# Mutating a nanobody against a phage-related protein

The starting design was a 125-residue nanobody modelled against a phage-related protein from Desulfotalea psychrophila. All structures and binding effects described here came from computation, not experiment.

Target sequence: MMGMKWKISFYSEKVEKRTLAFSAGILANFIHIVDMMEDLGPSLGEPYTKAFGNGLFEIRARGKEGIGRSFFGTLKGREIIILHSFVKKSQKTPQKEIKVATKRLKKVK

Starting nanobody: EVQLQASGGGFVQPGGSLRLSCAASGYSSSYKAIGWFRQAPGKEREFVSAISTGSDITTYYADSVKGRFTISRDNSKNTVYLQMNSLRAEDTATYYCAPALSFLAADREELYRYWGQGTQVTVSS

Predicted structure:
């Protein structure tokens, strides 16, 4: 069995910087989830990821200070691209954040 | 299994020099930096230096080593080097190298994977 790992990339430097602004605990959990996706692929499921349909997914990185959320999509060639990162106090994901990620996904496909 | 192994450690007098090597292959293009960390007995692992993996070379140094250590790479050999000059007793530690998913916060240990066993550097008279 050819064990090609999934590639992880960021949509832009701004997305990268926003993701790196996660607190230490949230960031450590984000990296743990990305490590699993590198080996197992993007479809980890709850509690690690959530699907939004139309090729849009969300990483849920949990730490003491809250939950970091990173929207991602997949590209041909086993690539996971991080599209948008944020931290929210409420459980409801604002439509504004989904729209940002959806627009970026369309640009890279 | 991928692990980046550091080598080239040894015993050296204060003021001396050593060059460490890191066999830096087997990780995917997702990893944008190779970094050096060090850990003395009873202390936390601390950042030393990082170099970008892309076509453009960018380097970053901890304040404690800036001006004394130089990080470089040779892509034909898939090797990253740490040239350590003007060594001091406080540089004594096990030195580790590993790839990181981002260069922008290359001093954050959480970004690094594939840690190997490291190489011992001892600076004493």
């Amino acid at each position: 069995m050819m064990g090609m790992k999934w590639k992880i990339s960021f949509y832009s430097e701004k997305v990268e910087k926003r993701t790196l602004a996660f607190s230490a605990g949230i960031l450590a959990n984000f990296i743990h989830i990305v490590d699993m996706m590198e080996d197992l692929g993007p479809s980890l499921g709850e509690p690690y990821t959530k699907a939004f349909g139309n090729g849009l997914f969300e990483i849920r990185a949990r730490g003491k200070e809250g939950i970091g959320r990173s929207f991602f999509g997949t590209l041909k060639g086993r690539e996971i691209i991080i599209l948008h990162s944020f931290v929210k106090k409420s459980q409801k994901t604002p439509q504004k954040e989904i729209k940002v990620a959806t627009k970026r996904l369309k640009k890279v496909k | 299994e991928v692990q980046l192994q550091a080598s080239g450690g040894g015993f050296v007098q204060p003021g001396g020099s050593l060059r460490l090597s890191c066999a830096a292959s087997g990780y995917s293009s997702s990893y944008k930096a190779i970094g050096w960390f060090r850990q003395a007995p009873g202390k936390e692992r601390e950042f030393v230096s990082a170099i970008s993996t892309g076509s453009d070379i960018t380097t970053y140094y901890a304040d404690s080593v800036k001006g004394r250590f130089t990080i470089s790479r040779d892509n034909s050999k898939n090797t990253v080097y740490l040239q350590m000059n003007s060594l001091r007793a406080e540089d004594t530690a096990t030195y580790y190298c590993a790839p990181a998913l981002s260069f922008l916060a290359a001093d954050r240990e959480e970004l690094y994977r594939y840690w190997g066993q490291g190489t011992q550097v001892t600076v004493s008279s």

Residues are numbered sequentially along each chain, not by an antibody scheme. The nanobody's CDR3 lay across a helical face of the target, with L101, A105 and L111 covering a hydrophobic patch formed by target L20, L27 and I31. Polar contacts flanked this patch, at target E16 on one side and D35 and E38 on the other. CDR1 reached both E38 and the target strand carrying I8.

## S102->A and L111->I

In the binder's CDR3, S102 hydrogen-bonded to target E16 and touched L20, while L111 rested on target L20, L27 and I31. With both mutated, the modelled interface deteriorated. No reliable pose emerged, so neither the missing hydroxyl nor the altered branching could be singled out.

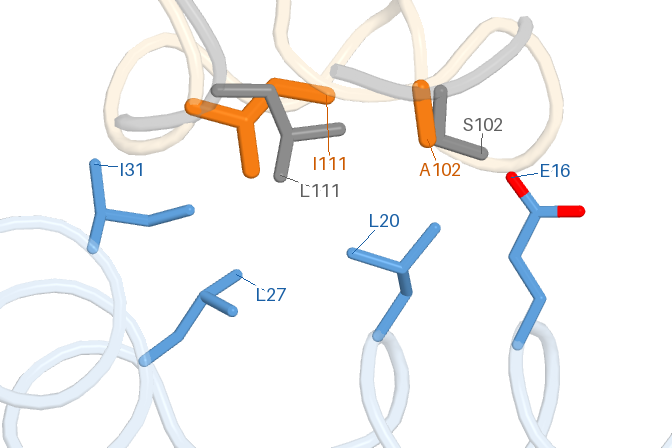
S102->A and L111->I near target E16, L20, L27 and I31, with old side chains gray, new ones orange and target residues blue. These views use one predicted model apiece and draw its polar contacts as dashes; a bond that most other predictions lack is treated as absent in the text.

## L101->G and L104->K

These CDR3 leucines lay against the target's helices, L101 on I31 and L104 on E13, E16 and K17. The design was a poorer predicted binder and could not be placed with confidence. Glycine may have removed useful packing or loosened the loop, but the lysine could also have contributed.

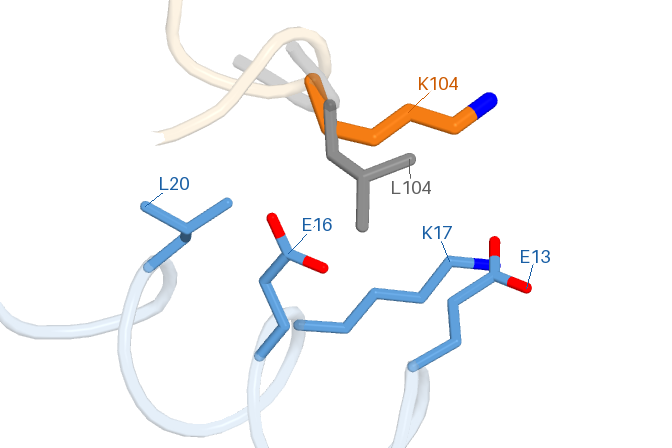
L104->K, laid onto the earlier design's pose, beside target E13, E16, K17 and L20.

## Y31->I and R108->K

Binder Y31, in CDR1, leaned on target E38 and hydrogen-bonded to it. R108, in CDR3, bonded to the backbone of target L20 and F22 and lay against L27. The modelled interface deteriorated, leaving the pose uncertain. Lysine keeps the charge but may not reproduce arginine's spread of hydrogen-bond donors, although the two mutations were not separated here.

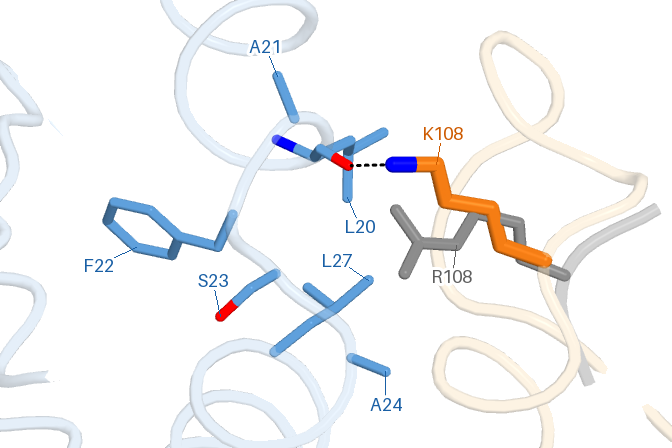
R108->K beside target L20, F22 and L27.

## R108->A

This mutation alone removed the binder side chain that held the target backbone at L20 and F22. A poorer predicted binder resulted, again without a dependable pose. The arginine probably anchored CDR3 where the target helix gives way to a loop, a site where backbone carbonyls are often free to accept hydrogen bonds.

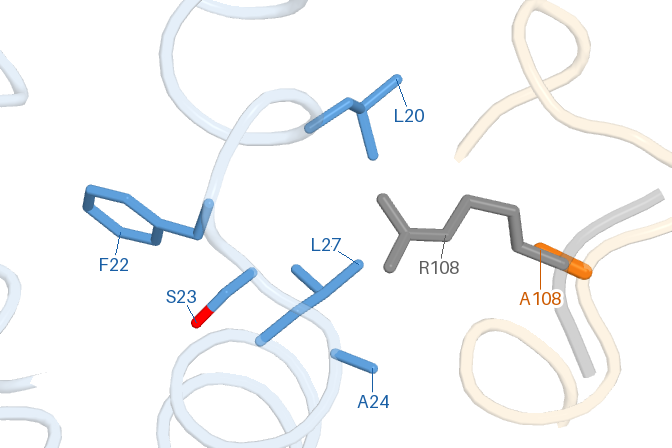
R108->A beside target L20, F22, A24 and L27.

## Y31->F and L111->M

Binder Y31 lost the hydroxyl that bonded to target E38, and L111, which sat on target L20, L27 and I31, became a flexible methionine. The modelled interface deteriorated. With no trustworthy pose to inspect, the cause remained unclear.

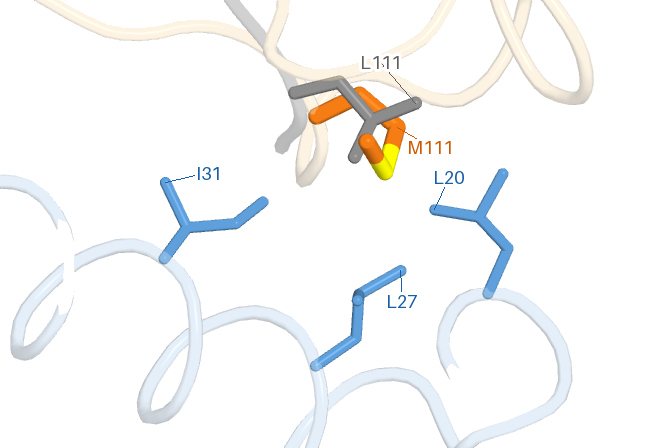
L111->M beside target L20, L27 and I31.

## Y31->I

Here binder Y31, the partner of target E38, was replaced on its own. Predicted binding was essentially unchanged, and the starting sequence remained the best design so far. The isoleucine made no lasting contact. Binder L101 reached target I8 and F10 and E110 reached A24, while L111 left target I31. The tyrosine thus seemed dispensable, which pointed to R108->K as the likelier liability in the earlier pair.

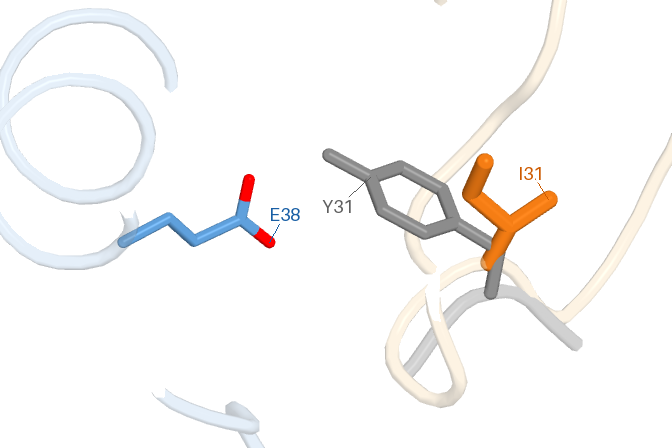
Y31->I near target E38.

## S102->D and A105->T

Binder S102 bonded to target E16, and both it and its CDR3 neighbor A105 touched target L20. The design was a poorer predicted binder, with no well-defined pose. Aspartate might have repelled E16, or threonine might have crowded L20.

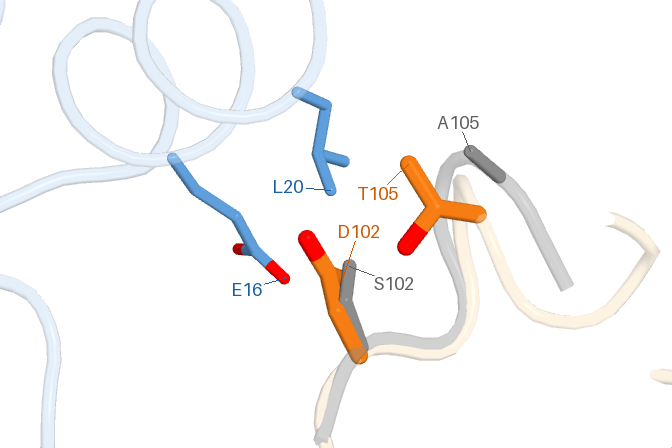
S102->D and A105->T, laid onto the earlier design's pose, near target E16 and L20.

## Y31->K and L101->F

Binder Y31 contacted target E38, and binder L101 touched only target I31. The modelled interface improved greatly, making this the best design so far, and both mutations were carried forward.

Binder K31 formed a salt bridge with target D35, while F101 settled among target I8, F10, F30, I31 and V34. Binder S28 and S30 gained hydrogen bonds to E38, although L104 no longer touched target E13. A positive charge by an acidic patch and a ring in a hydrophobic hollow both made chemical sense, but their shares of the gain were unknown.

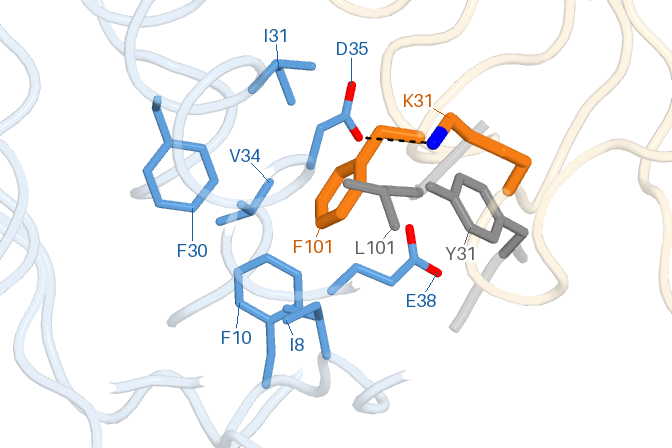
Y31->K and L101->F among target I8, F10, F30, I31, V34, D35 and E38.

## L104->R and L111->A

In the best design so far, binder L104 touched target E16, and L111 covered target L20 and L27. Mutating both gave a poorer predicted binder. R104 formed salt bridges with target E13 and E16 but came close to the like-charged K17. A111 only grazed target I31, and binder R108 slipped off L27. Repulsion, lost hydrophobic packing or both may have outweighed the new ion pairs.

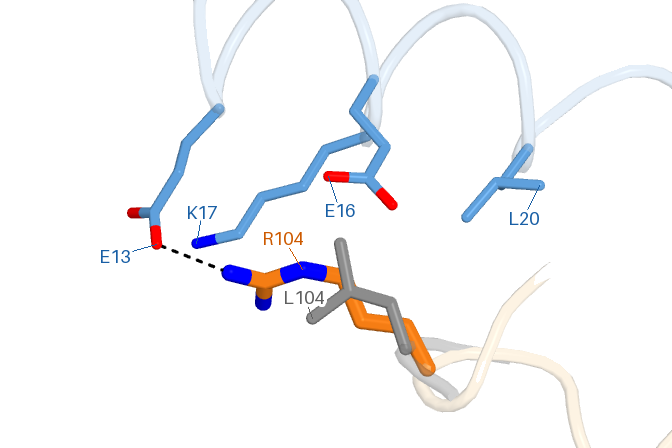
L104->R beside target E13, E16, K17 and L20.

## L111->I and Y114->F

Binder L111 lay on target L20 and L27, and Y114, at the end of CDR3, rested on target D35 and hydrogen-bonded to it. The modelled interface held about level, and neither mutation was kept. I111 shifted to target L27 and I31, while F114 still touched D35 without the bond. Preserving bulk apparently sufficed in this setting.

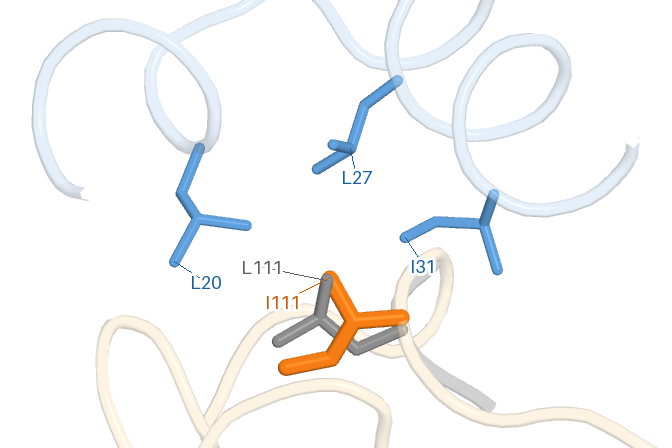
L111->I beside target L20, L27 and I31.

## S30->K and R113->G

Binder S30, in CDR1, bonded to target E38. R113, in CDR3, lay on target I31 and H32, hydrogen-bonded to H32 and formed a salt bridge with D35. Predicted binding hardly changed, so the pair was not retained. Binder K30 merely brushed target K7, and G113 had no stable contact. Binder S28 and Y114 also lost their hydrogen bonds, while F101 gained target L20. The contacts did not explain why so much could be lost at so little cost.

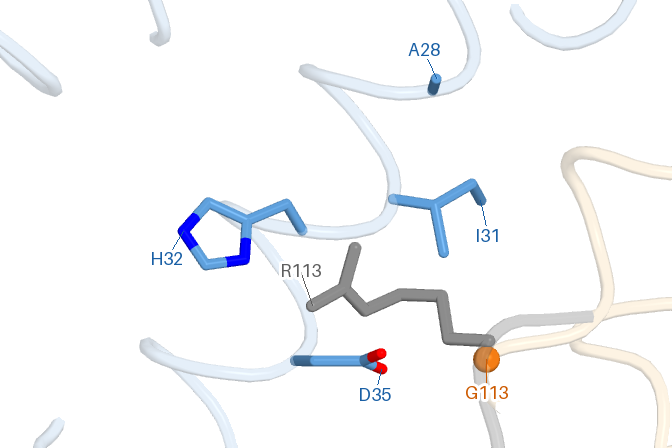
R113->G near target A28, I31, H32 and D35.

## S55->P

Binder S55 sat in CDR2 and had no persistent contact with the target. The design was neither a better nor a poorer predicted binder, and the mutation was dropped. Proline also stayed clear of the target, which probably explained the indifference.

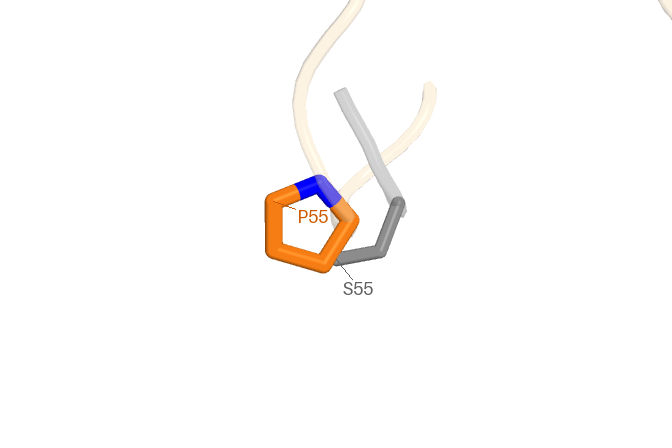
S55->P, with no target residue near enough to be drawn.

## S30->N

Binder S30 contacted the target only through its hydrogen bond to E38. With asparagine in its place, the design was a far better predicted binder and became the best design so far.

N30 kept the bond to E38, added hydrogen bonds to the backbone of target W6 and I8, and nestled against K7, I8 and E38. An amide can both donate and accept hydrogen bonds, and it reaches farther than a serine hydroxyl. This probably let it bridge the target's strand and helix. Since it was the only mutation, the gain belonged to N30.

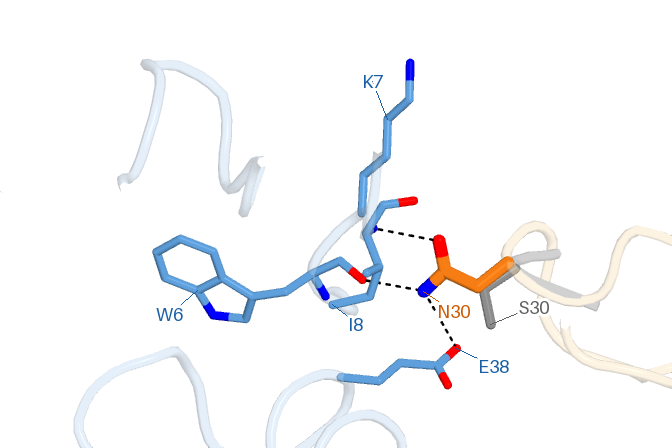
S30->N beside target W6, K7, I8 and E38.

## S102->I and Y114->F

Binder S102 and Y114 hydrogen-bonded to target E16 and D35, respectively, and these mutations removed both hydroxyls. The modelled interface deteriorated. I102 touched target F10, E16 and L20, F114 stayed on D35, and binder L104 moved from E16 to L20. Because Y114->F had been tolerated in another pairing, the likelier cause was a bulky nonpolar group replacing the serine beside E16.

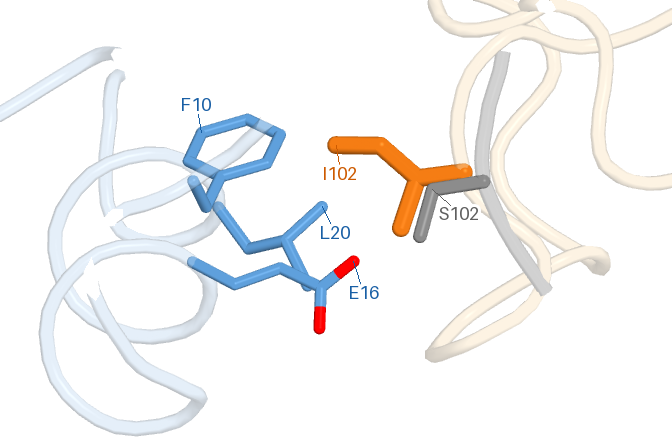
S102->I beside target F10, E16 and L20.

## L104->I and E110->D

In CDR3, binder L104 touched target E16 and K17, and E110 stretched across target A24, L27 and A28. A much poorer predicted binder resulted. I104 spread onto target E13 and L20 as well, but the shorter D110 reached only A24. Farther away, binder N30 and K31 lost their polar links to E38, and F101 left I8. One or both mutations may have shifted the whole nanobody, so extra local contacts were no guide to the outcome.

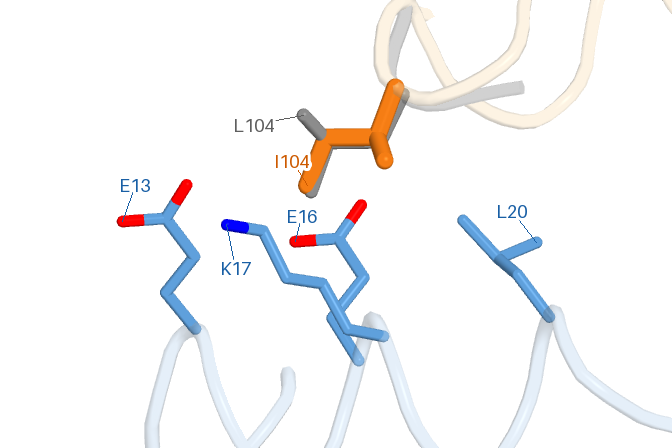
L104->I beside target E13, E16, K17 and L20.

## N30->L and L111->I

Binder N30 bonded to target E38 and the backbone of W6 and I8, while L111 rested on target L27. The modelled interface deteriorated sharply. L30 still touched target I8 and E38 but made no hydrogen bonds, and I111 moved to target I31. Binder F101 lost I8, and R108 lost F22 and L27. Leucine resembles asparagine in size but lacks its polar groups, making it the likelier cause, especially as L111->I had been tolerated in an earlier pair.

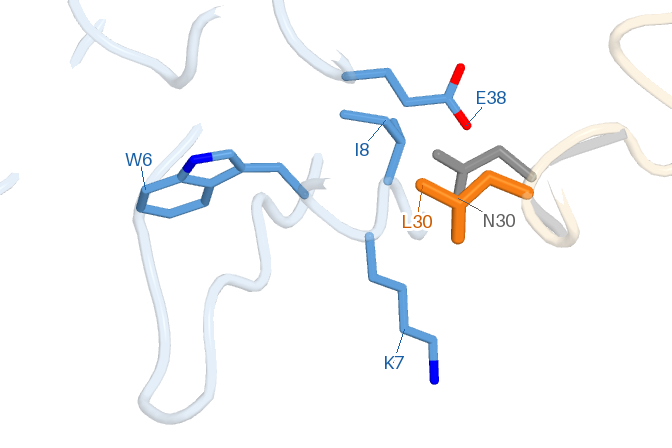
N30->L beside target W6, K7, I8 and E38.

## F101->L

Binder F101 lay among target I8, F10, I31 and V34, and this mutation restored the original leucine. Predicted binding stayed much the same, and phenylalanine was retained. L101 kept I8, F10 and I31 but missed V34, and binder K31 lost its salt bridge to E38. With K31 and N30 present, the hollow seemed to accept either hydrophobic side chain, so the earlier gain could not simply be credited to the ring.

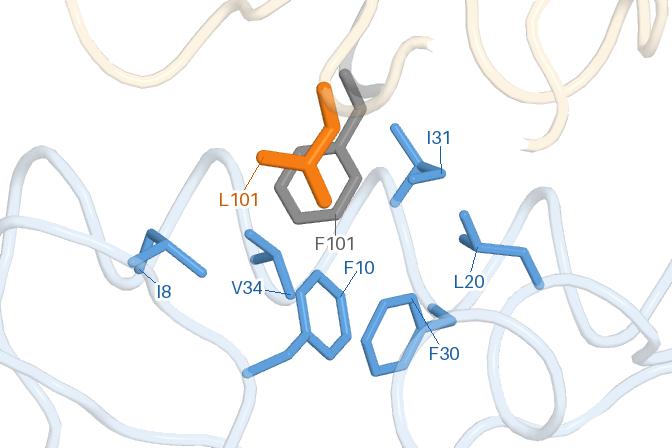
F101->L among target I8, F10, L20, F30, I31 and V34.

## The final design

The best design overall carried S30->N, Y31->K and L101->F. It was a far better predicted binder than the start, with a confidently modelled interface.

Final nanobody: EVQLQASGGGFVQPGGSLRLSCAASGYSSNKKAIGWFRQAPGKEREFVSAISTGSDITTYYADSVKGRFTISRDNSKNTVYLQMNSLRAEDTATYYCAPAFSFLAADREELYRYWGQGTQVTVSS

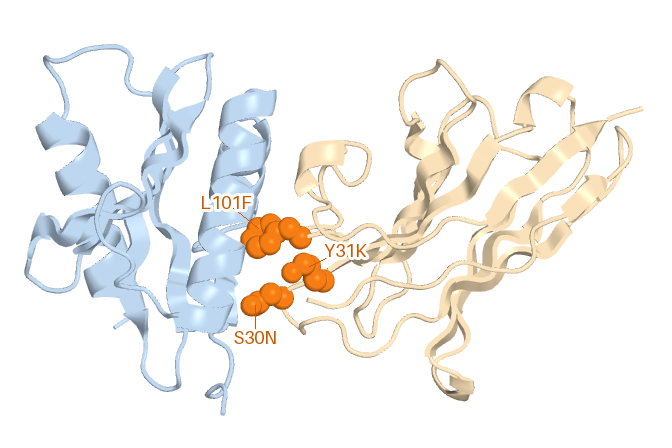
The final complex, with the target pale blue, the binder pale orange and the side chains that differ from the start as orange spheres.

## What this target wants from a binder

The predictions favored asparagine at binder position 30, linking the backbone of target W6 and I8 to E38, and arginine at 108, holding the backbone of target L20 and F22. These positions had the clearest support from single mutations. The predictions also favored a sizeable hydrophobic residue at 101, phenylalanine or leucine, against target I8, F10 and I31, together with lysine at 31 facing the acidic D35 and E38.

Evidence from paired mutations was less direct. It supported a small hydrogen-bond donor at binder 102 for target E16, leucine or isoleucine at 111 on the hydrophobic patch, and keeping L104, A105 and E110. Binder position 55, the side chain of R113 and the hydroxyl of Y114 appeared less important.

The changes to avoid, on these predictions, were shortening R108, making position 30 nonpolar and stripping bulk from 101 or 111. A positive charge at 104 also warranted caution, because the target's inviting E13 and E16 sit beside K17.